# Designing an antibody against high-potential iron-sulfur protein

The target is high-potential iron-sulfur protein from Pseudomonadota.

Target sequence: MVSRRNFVKLAAVSASVPLLGQVSLSASAAEKVPADDPAALSLKYVEVASDATRTDKGGVAGADQICGNCRFYADSDTPDWGGCVLFQNRLVAKGGWCVGWVPAT

Starting antibody Fv, with heavy (HC) and light (LC) chains each numbered sequentially: VH: EVQLVQSGAEVKKPGESLKISCKASGYDLDDLWLGWVRQMPGKGLEWMGIIYLGDGSARYSPSFQGQVTISADKSISTAYLQWSSLKASDTAMYYCARFDFGRVAFDYWGQGTLVTVSS VL: DIQMTQSPSSLSASVGDRVTITCQASQDKRIFLNWYQQKPGKAPKLLIYDTSKLQTGVPSRFSGSGSGTDFTLTISSLQPEDIATYYCQQMYNFERFTFGQGTKVEIK

Here is the predicted structure of the unmutated complex.
């Protein structure tokens, strides 16, 4: 009985190989930008925009500037997080900000 | 329109110090990002580093980290590139260029500063 | 770091010829790819940004294309004033800017 359970366990692992294809698709999904990322430090990225000093830019008040209305932001499947092209499309907080902020269109 | 005006050509000896400048005009000081690019005689372009004039924070290419100092004076919209001890291999043309986040590119370039280091 | 390799290193072509310059990234991590023109004795000038977008004032005979690791600058009809060295440039991450080694274009 022990050898059949081991075969079933090995077969279950083999049967999960198609799910690794889905995990491979998820593995290509962007990760969140870490706090110590060199580009994040250079651009003074914060996950909460009100933690930054934001000056008026391009006719938009600093207080209105967030990643979610930045040209480089794209919504993702992760709620409240999106890809930013300045960080290799890694995820930034939608309510975040950095000095690279540029108004969407 | 943005203009970048660099300091004049320099002729120096090995071991001397040097600080060259890049002054911007017609630009919003709060958003100015200036990069430095080296071009050795007959060679291509090499990015050296970049500075945000808003707070003077600089970042360096790994090849130039510890070799030069990049600094700024935002009150006069000027960035600097500085050597504490020049070498003959520092002989090159040095450009400053503005980084534009709208294009994600260096869209305006200074005229260049020729630095010649010889005995 | 990501290396940018241009081909050819140099070329000679006649006025009116179609000229194609390629730029290859060592890894498929590039987000932004730009092209610069440097005429003899002059500072570089931005030609194309974000793969295919023409900078203001650049003649329409210049075009850019590509994706992944392979990018192309095309001059549809070479003119005498196009004698220059052309550089591709990539931003992988904000603090990483890499130029290709350049392609020198001459009129034969």
């Amino acid at each position: 009985m022990v050898s059949r359970r081991n075969f079933v366990k090995l077969a279950a692992v083999s049967a999960s190989v198609p799910l690794l294809g889905q995990v491979s698709l998820s593995a290509s999904a962007a990760e969140k930008v870490p706090a110590d990322d060199p580009a994040a430090l250079s651009l003074k990225y914060v996950e909460v925009a009100s933690d930054a000093t934001r000056t008026d830019k391009g006719g938009v008040a600093g207080a209105d500037q967030i990643c979610g209305n930045c040209r480089f932001y794209a919504d993702s499947d992760t709620p409240d997080w999106g890809g930013c092209v300045l960080f290799q499309n890694r995820l930034v907080a939608k309510g975040g900000w950095c000095v690279g902020w540029v108004p969407a269109t | 329109e943005v203009q970048l005006v660099q300091s004049g050509a320099e002729v120096k000896k090995p071991g001397e110090s040097l600080k060259i400048s890049c002054k911007a005009s017609g630009y919003d000081l709060d958003d100015l990002w200036l990069g430095w690019v080296r071009q050795m005689p007959g060679k291509g372009l090499e990015w050296m580093g970049i500075i945000y004039l808003g707070d003077g924070s600089a970042r360096y290419s790994p090849s130039f980290q510890g070799q030069v100092t990049i600094s700024a004076d935002k009150s006069i919209s000027t960035a600097y590139l500085q050597w504490s001890s020049l070498k003959a291999s520092d002989t090159a043309m040095y450009y400053c260029a503005r980084f534009d986040f709208g294009r994600v590119a260096f869209d305006y370039w200074g005229q260049g500063t020729l630095v010649t280091v010889s005995s | 770091d990501i290396q940018m390799t241009q081909s050819p290193s140099s070329l000679s072509a006649s006025v009116g010829d179609r000229v194609t310059i390629t730029c290859q990234a060592s890894q498929d991590k590039r987000i932004f790819l730009n092209w610069y023109q440097q005429k003899p004795g002059k500072a570089p000038k931005l030609l194309i940004y974000d793969t295919s977008k023409l900078q203001t004032g650049v003649p329409s005979r210049f075009s850019g294309s590509g994706s992944g690791t392979d990018f192309t600058l095309t001059i549809s009809s070479l003119q005498p004033e196009d004698i220059a060295t052309y550089y591709c440039q990539q931003m992988y991450n904000f603090e990483r800017f890499t130029f290709g080694q350049g392609t020198k274009v001459e009129i034969k």

However plausible they look, the structures and binding effects here are computed predictions, not measurements.

## Step 1: HC Asn31, Gly57 and Asn101

Asparagine goes in place of HC Asp31 and HC Phe101, and glycine in place of HC Ser57. On the target, the aspartate pairs with Lys57, the serine grazes Lys44, and the phenylalanine rests on Leu43, Leu86 and Gly100.

The combination is predicted to be very damaging. No reliable binding pose emerges. Losing the ring's hydrophobic contacts is a plausible cause, though untested alone.

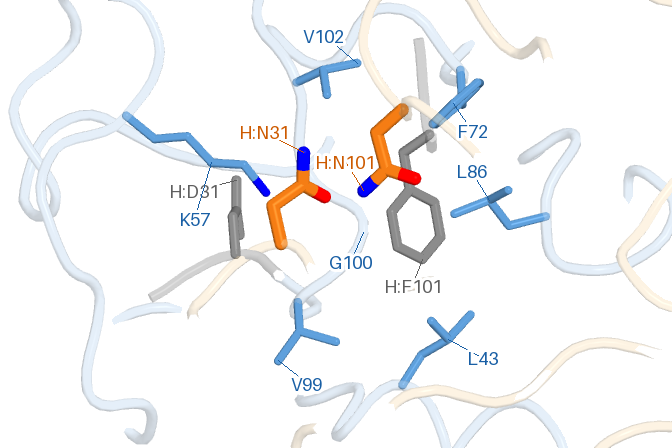
Asparagine in place of HC Phe101 and HC Asp31 near target Leu43, Lys57 and Leu86, with old side chains gray, new ones orange and target residues blue. Here and below, any dashes link polar atoms that lie close in one sampled model; a bond that most other predictions lack is treated as absent in the text.

## Step 2: HC Glu52 and LC Asp31

Glutamate goes in place of HC Tyr52 and aspartate in place of LC Ile31. Neither old residue has a steady target contact.

The pair is expected to enhance affinity and becomes the current lead. The pose shifts, with HC Glu52 forming a salt bridge to target Lys44 and LC Asp31 lying against target Val85. Either new contact could contribute.

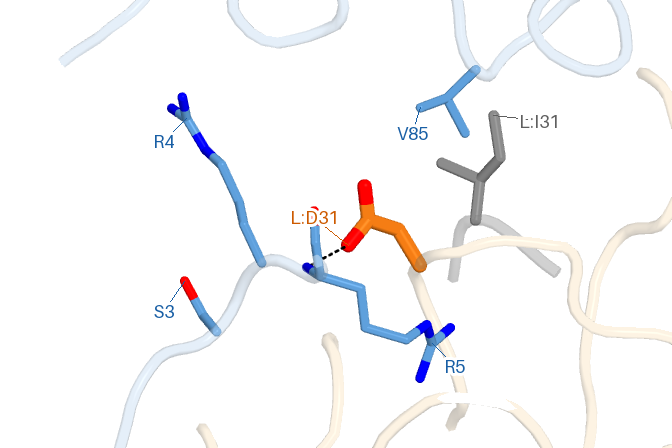
Aspartate in place of LC Ile31 near target Arg4, Arg5 and Val85, with the old binder overlaid on the new pose.

## Step 3: HC Glu31, HC Pro54 and LC Gly94

This step puts glutamate in place of HC Asp31, proline in place of HC Gly54 and glycine in place of LC Phe94. Only the phenylalanine now engages the target, covering Ser42 and Leu43 and making a backbone hydrogen bond with Leu86.

The calculation strongly disfavors the set. It finds no dependable pose, possibly because a large hydrophobic contact is gone.

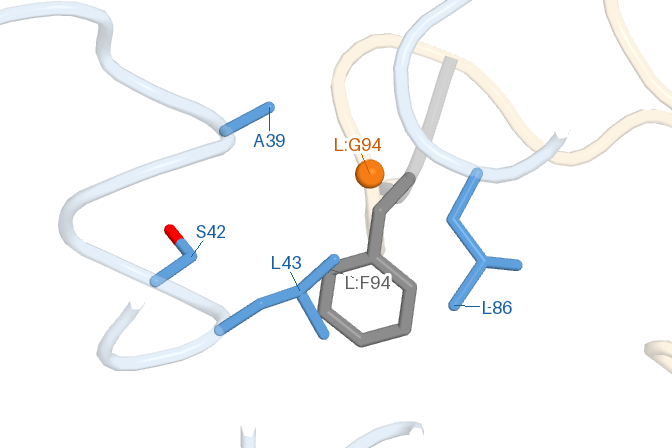
Glycine in place of LC Phe94 near target Ser42, Leu43 and Leu86.

## Step 4: LC Gly94

Glycine in place of LC Phe94, the ring on target Ser42 and Leu43, is now tried alone.

It is expected to reduce affinity sharply. Again the pose is unresolved, so this substitution could account for step 3 by itself. Glycine probably leaves Leu43 poorly covered and loosens the loop.

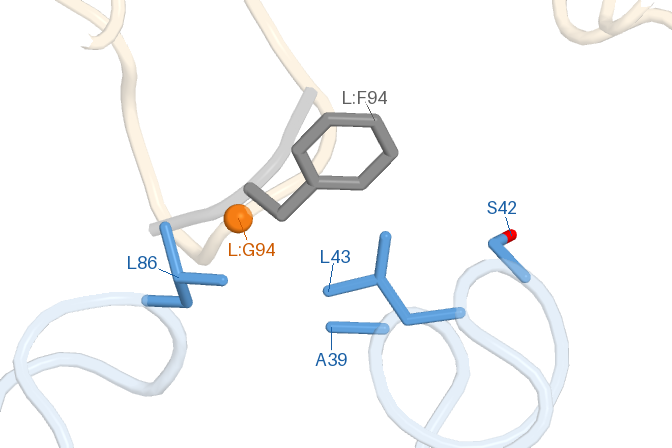
Glycine in place of LC Phe94 beside target Ala39, Ser42, Leu43 and Leu86.

## Step 5: HC Gly105, LC Gly94 and LC Phe95

Glycine goes in place of both HC Ala105 and LC Phe94, with phenylalanine in place of LC Glu95. The alanine has no steady contact, the old ring covers target Ser42 and Leu43, and the glutamate hydrogen-bonds to that serine.

Together they are predicted to be advantageous, and all three carry forward. In a shifted pose, LC Phe95 covers target Ser42, Leu43 and Val99, while both glycines make little or no contact. The new ring seems to inherit its neighbor's job, which would explain why LC Gly94 is now acceptable.

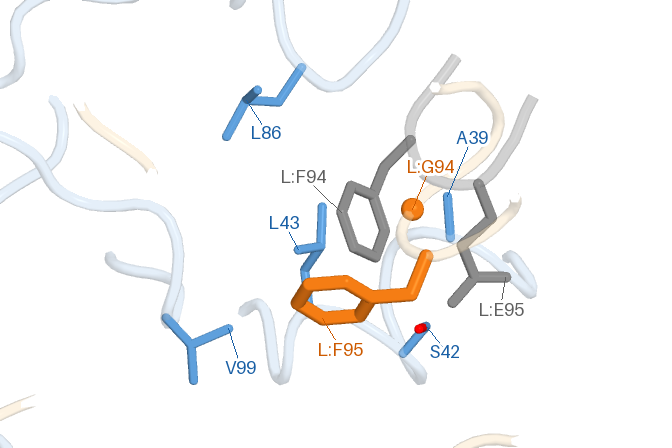
Glycine in place of LC Phe94 and phenylalanine in place of LC Glu95, near target Ser42, Leu43 and Val99.

## Step 6: HC Glu31, HC Glu102 and LC Glu95

Glutamate goes in place of HC Asp31, HC Gly102 and LC Phe95. These respectively pair with target Lys57, bond through the backbone to target Arg71, and cover the Leu43 patch.

A large loss of affinity is expected. HC Glu102 gains a salt bridge to target Arg71, but HC Glu31 loses the Lys57 pairing and LC Glu95 leaves Leu43. The new bridge apparently cannot offset the losses.

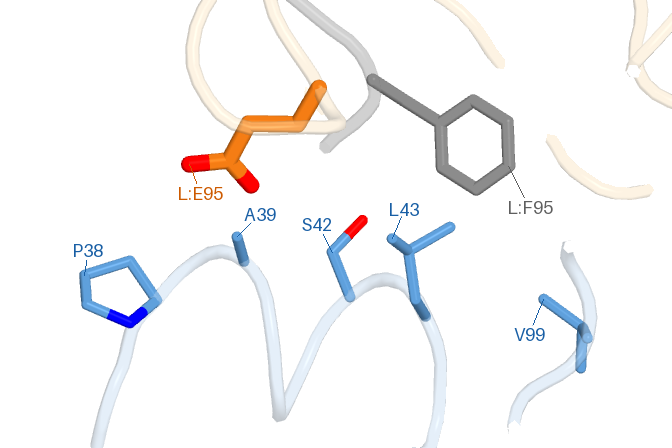
Glutamate in place of LC Phe95 near target Pro38, Ser42 and Leu43.

## Step 7: LC Glu55

Glutamate is tried in place of LC Gln55, which has no steady target contact.

The substitution is predicted to be tolerated, without gain, so the current lead stays. The glutamate also finds no partner, which likely explains the indifference.

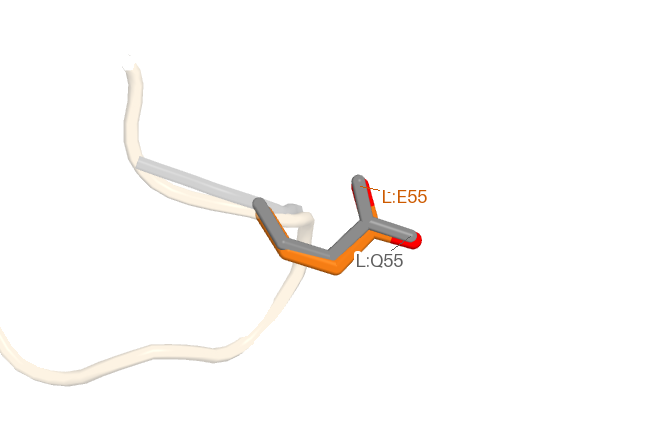
Glutamate in place of LC Gln55, with no target residue close enough to draw.

## Step 8: LC Val30

Valine goes in place of LC Arg30, which lies against the target's likewise positive Arg4.

The calculation favors this design, making it the current lead. The valine only brushes target Arg5, so relief of charge repulsion is the likely benefit. Elsewhere, LC Asn93 gains contacts with target Gln88 and Arg90, and LC Gly94 a backbone hydrogen bond with target Leu86.

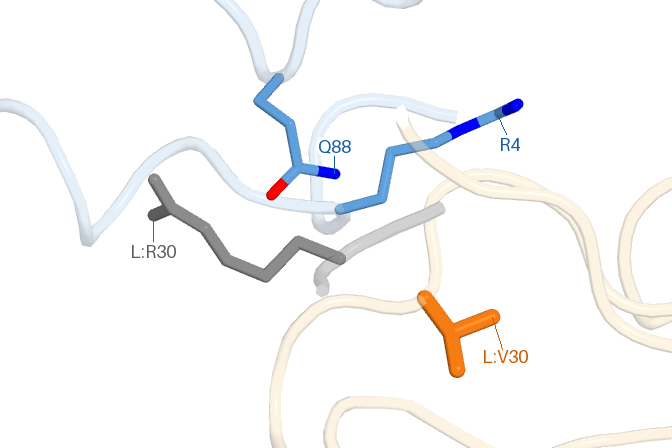
Valine in place of LC Arg30 near target Arg4 and Gln88.

## Step 9: LC Tyr95

Next comes tyrosine in place of LC Phe95, which sits on target Leu43.

This is expected to reduce affinity. The tyrosine hydrogen-bonds to target Ser42 but gives up Leu43, suggesting that the hydrophobic contact is worth more than the polar one.

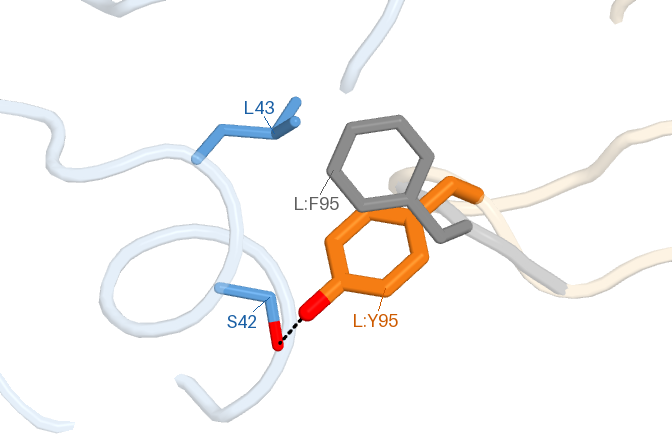
Tyrosine in place of LC Phe95 beside target Ser42 and Leu43.

## Step 10: LC Leu32, Ser50 and Leu95

Leucine goes in place of LC Phe32 and LC Phe95, and serine in place of LC Asp50. The first ring touches target Phe72, Val85 and Leu86, the second touches Leu43, and the aspartate has no steady partner.

The set is predicted to be tolerated, leaving the current lead unchanged. LC Leu95 keeps target Leu43, while LC Leu32 keeps only Val85. As the pose shifts, HC Phe101 and HC Val104 pick up target Leu86, perhaps compensating.

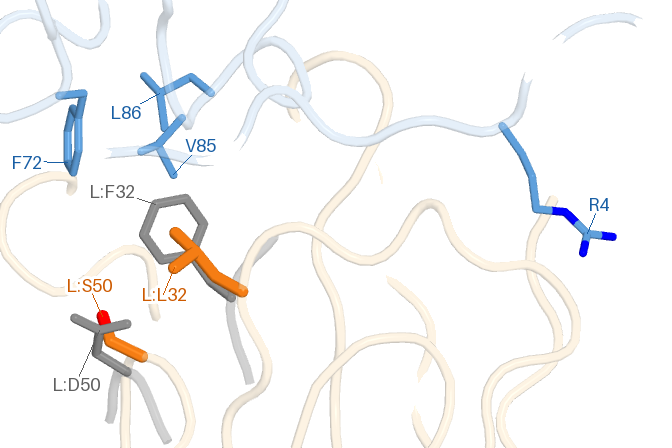
Leucine in place of LC Phe32 and serine in place of LC Asp50, near target Phe72, Val85 and Leu86.

## Step 11: HC Tyr101, LC Phe92 and LC Leu95

Here tyrosine goes in place of HC Phe101, phenylalanine in place of LC Tyr92 and leucine in place of LC Phe95. Both old phenylalanines contact target Leu43, the HC one also reaching Val99 and Gly100, while the tyrosine skims target Gln88.

These substitutions are heavily disfavored by the calculation. No credible pose remains. Since LC Leu95 was accommodated in step 10, suspicion falls on the other two, perhaps on the hydroxyl added at a hydrophobic contact.

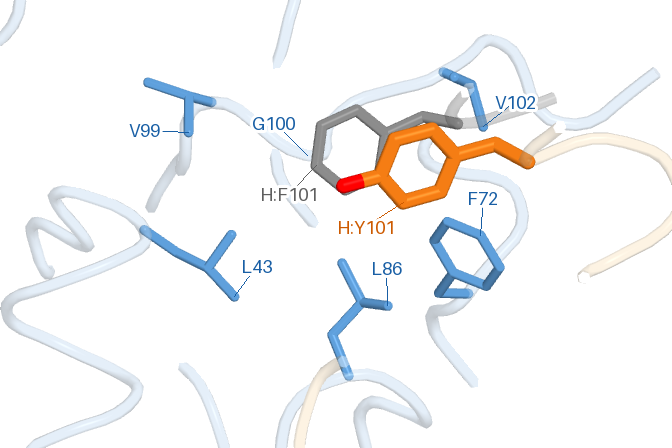
Tyrosine in place of HC Phe101 near target Leu43, Phe72, Leu86 and Val99.

## Step 12: HC Val102, LC Ile31 and LC Tyr32

Valine goes in place of HC Gly102, isoleucine in place of LC Asp31 and tyrosine in place of LC Phe32. The first two hydrogen-bond to target Arg71 and Gln88 respectively, and the ring spans target Phe72, Val85 and Leu86.

The result is predicted to be severely damaging. Both hydrogen bonds vanish, and LC Tyr32 retains only target Val85. New packing by the valine and isoleucine appears to be poor compensation.

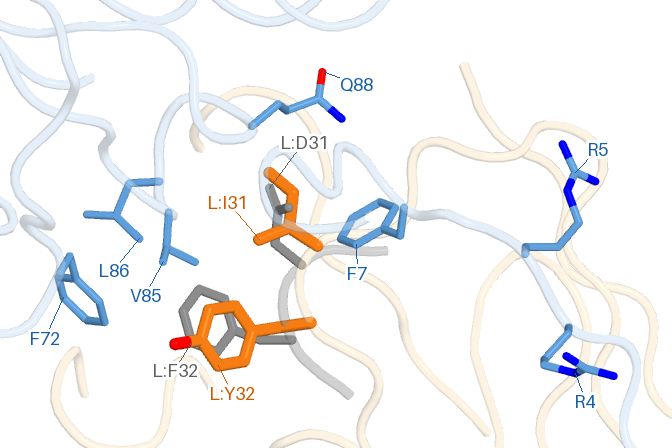
Isoleucine in place of LC Asp31 and tyrosine in place of LC Phe32, near target Phe72, Val85 and Gln88.

## Step 13: HC Ala104

Alanine goes in place of HC Val104, which leans on target Phe72.

Affinity is expected to fall. The alanine makes no steady contact and is probably too short to reach the ring in this pose.

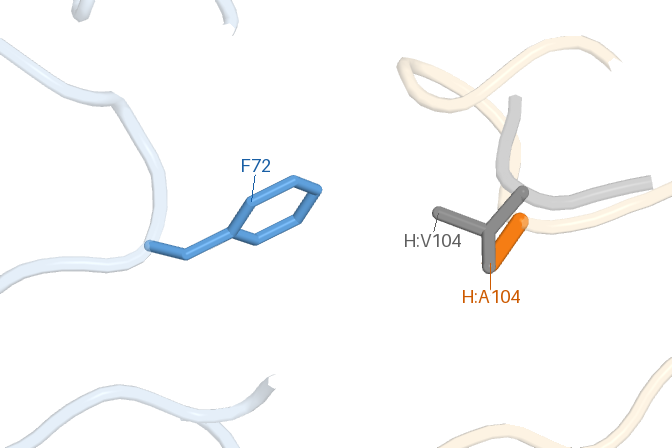
Alanine in place of HC Val104 near target Phe72.

## Step 14: LC Tyr28, His32 and Asp93

This step puts tyrosine in place of LC Asp28, histidine in place of LC Phe32 and aspartate in place of LC Asn93. On the target, the old residues respectively pair with Arg5, cover the Phe72 patch, and engage Gln88 and Arg90.

The calculation disfavors the trio. The tyrosine and histidine hold no steady contacts, and LC Asp93 makes only a backbone hydrogen bond to target Gln88. Any of these losses could be responsible.

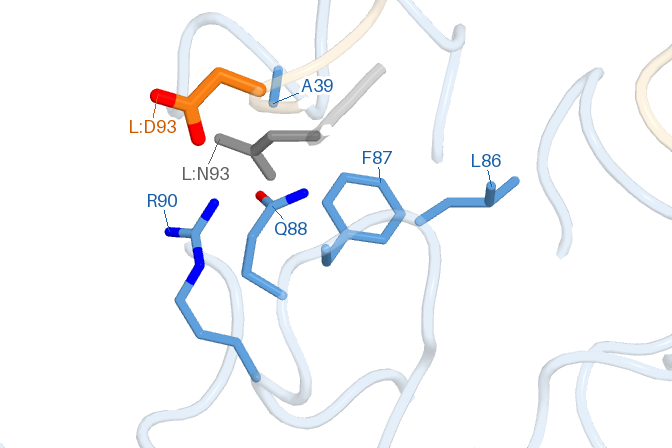
Aspartate in place of LC Asn93 near target Gln88 and Arg90.

## Step 15: LC Arg93

Arginine goes in place of LC Asn93, which rests on target Gln88 and hydrogen-bonds to Arg90.

This is expected to reduce affinity greatly. The arginine only grazes target Ala39 and Gln88, and LC Gly94 loses its backbone bond to target Leu86. A long, positive side chain probably fits badly near Arg90.

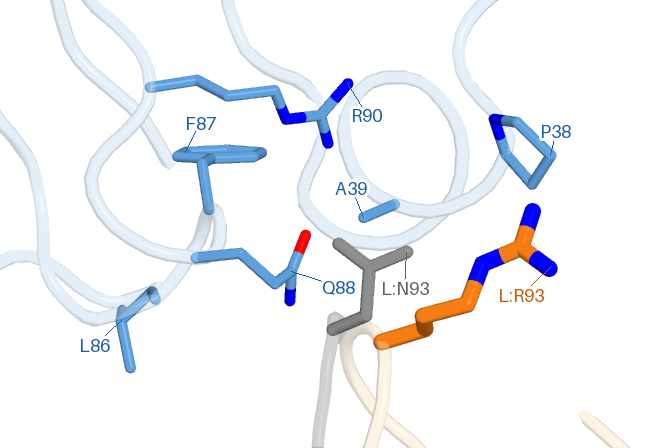
Arginine in place of LC Asn93 near target Ala39, Gln88 and Arg90.

## Step 16: HC Ala104, LC Ile29 and LC Glu55

Alanine goes in place of HC Val104, isoleucine in place of LC Lys29 and glutamate in place of LC Gln55. The valine touches target Phe72 and the glutamine has no steady partner. The lysine lies against target Arg5 and bonds through its backbone to target Gln88.

The combination is predicted to be advantageous and becomes the current lead. The pose shifts so that HC Ala104 does reach target Phe72, while HC Trp33, Ser57 and Arg59 gain target Leu43, Ser42 and Ala39 respectively. Neither new LC residue makes steady contact. Removing a positive charge beside target Arg5 may help, but that substitution is never tested alone.

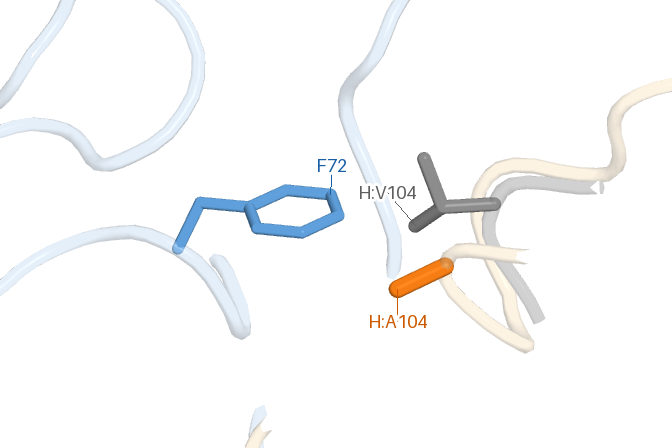
Alanine in place of HC Val104 beside target Phe72.

## Step 17: LC His95

Histidine is tried in place of LC Phe95, still resting on target Leu43.

The calculation strongly disfavors it. Like tyrosine, histidine trades Leu43 for a hydrogen bond to target Ser42, and HC Ala104 also loses target Phe72. A polar ring seems ill suited to this spot.

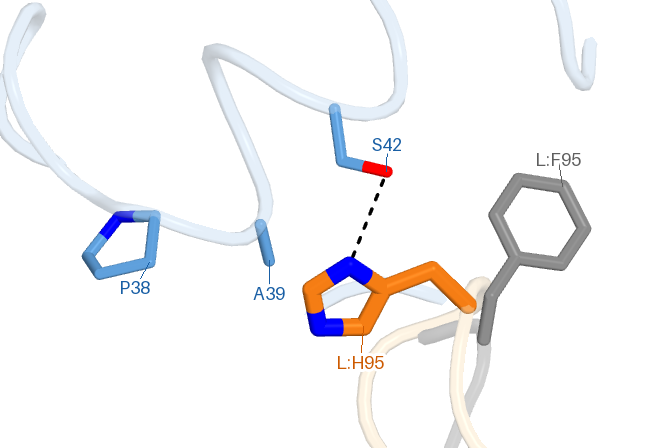
Histidine in place of LC Phe95 near target Pro38, Ala39 and Ser42, with the old binder overlaid on the new pose.

## Step 18: LC Val92

Valine goes in place of LC Tyr92, which now packs against target Val85 and Asn89 and makes a backbone hydrogen bond to the latter.

The substitution is predicted to be damaging. The valine touches only target Gln88, and the pose shifts, undoing the three HC contacts gained in step 16. The larger ring may help hold that orientation.

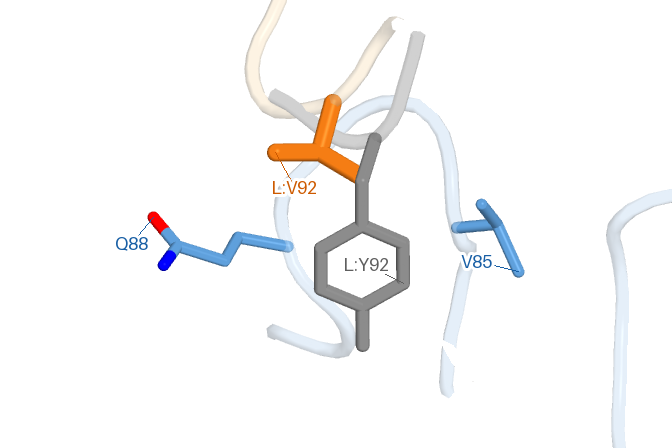
Valine in place of LC Tyr92 near target Val85 and Gln88, with the old binder overlaid on the new pose.

## The resulting design

The best design comes from step 16 and is predicted to be far better than the start, with a confidently modelled interface. It carries HC Glu52, Ala104 and Gly105, and LC Ile29, Val30, Asp31, Glu55, Gly94 and Phe95.

Final sequence: VH: EVQLVQSGAEVKKPGESLKISCKASGYDLDDLWLGWVRQMPGKGLEWMGIIELGDGSARYSPSFQGQVTISADKSISTAYLQWSSLKASDTAMYYCARFDFGRAGFDYWGQGTLVTVSS VL: DIQMTQSPSSLSASVGDRVTITCQASQDIVDFLNWYQQKPGKAPKLLIYDTSKLETGVPSRFSGSGSGTDFTLTISSLQPEDIATYYCQQMYNGFRFTFGQGTKVEIK

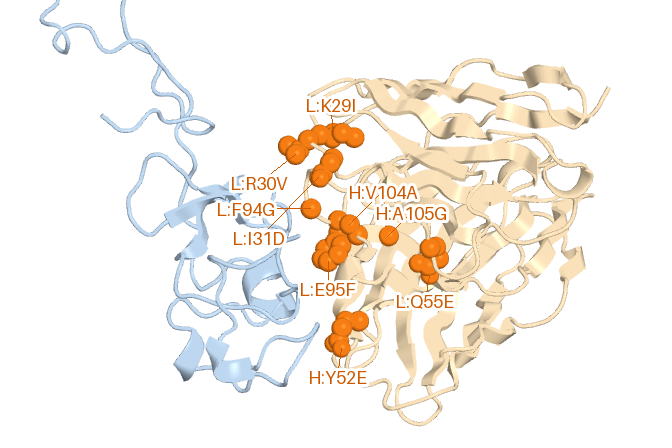
The final complex, with the target pale blue, the binder pale orange and side chains that differ from the start as orange spheres.

## What this target wants

The predictions favor hydrophobic cover on two neighboring patches. Target Leu43 is held by HC Trp33, HC Phe101 and LC Phe95. Target Phe72, Val85 and Leu86 are shared among HC Phe101, HC Ala104 and LC Phe32, Met91 and Tyr92. LC position 95 favors a nonpolar side chain, and glycine at LC 94 is favored only in designs that supply one.

Around these patches, the preferred model places acids against the target's positive residues: HC Asp55 with Lys44, and LC Asp31 and Asp50 with Arg71. Backbone hydrogen bonds from LC Tyr92 and Gly94 to target Asn89 and Val85 secure their loop.

The calculations argue against arginine at LC 30 or 93, shrinking LC Tyr92 to valine, and trading Leu43 packing for a hydrogen bond to target Ser42. They also suggest keeping HC Phe101 and Gly102, although those were only changed alongside other residues.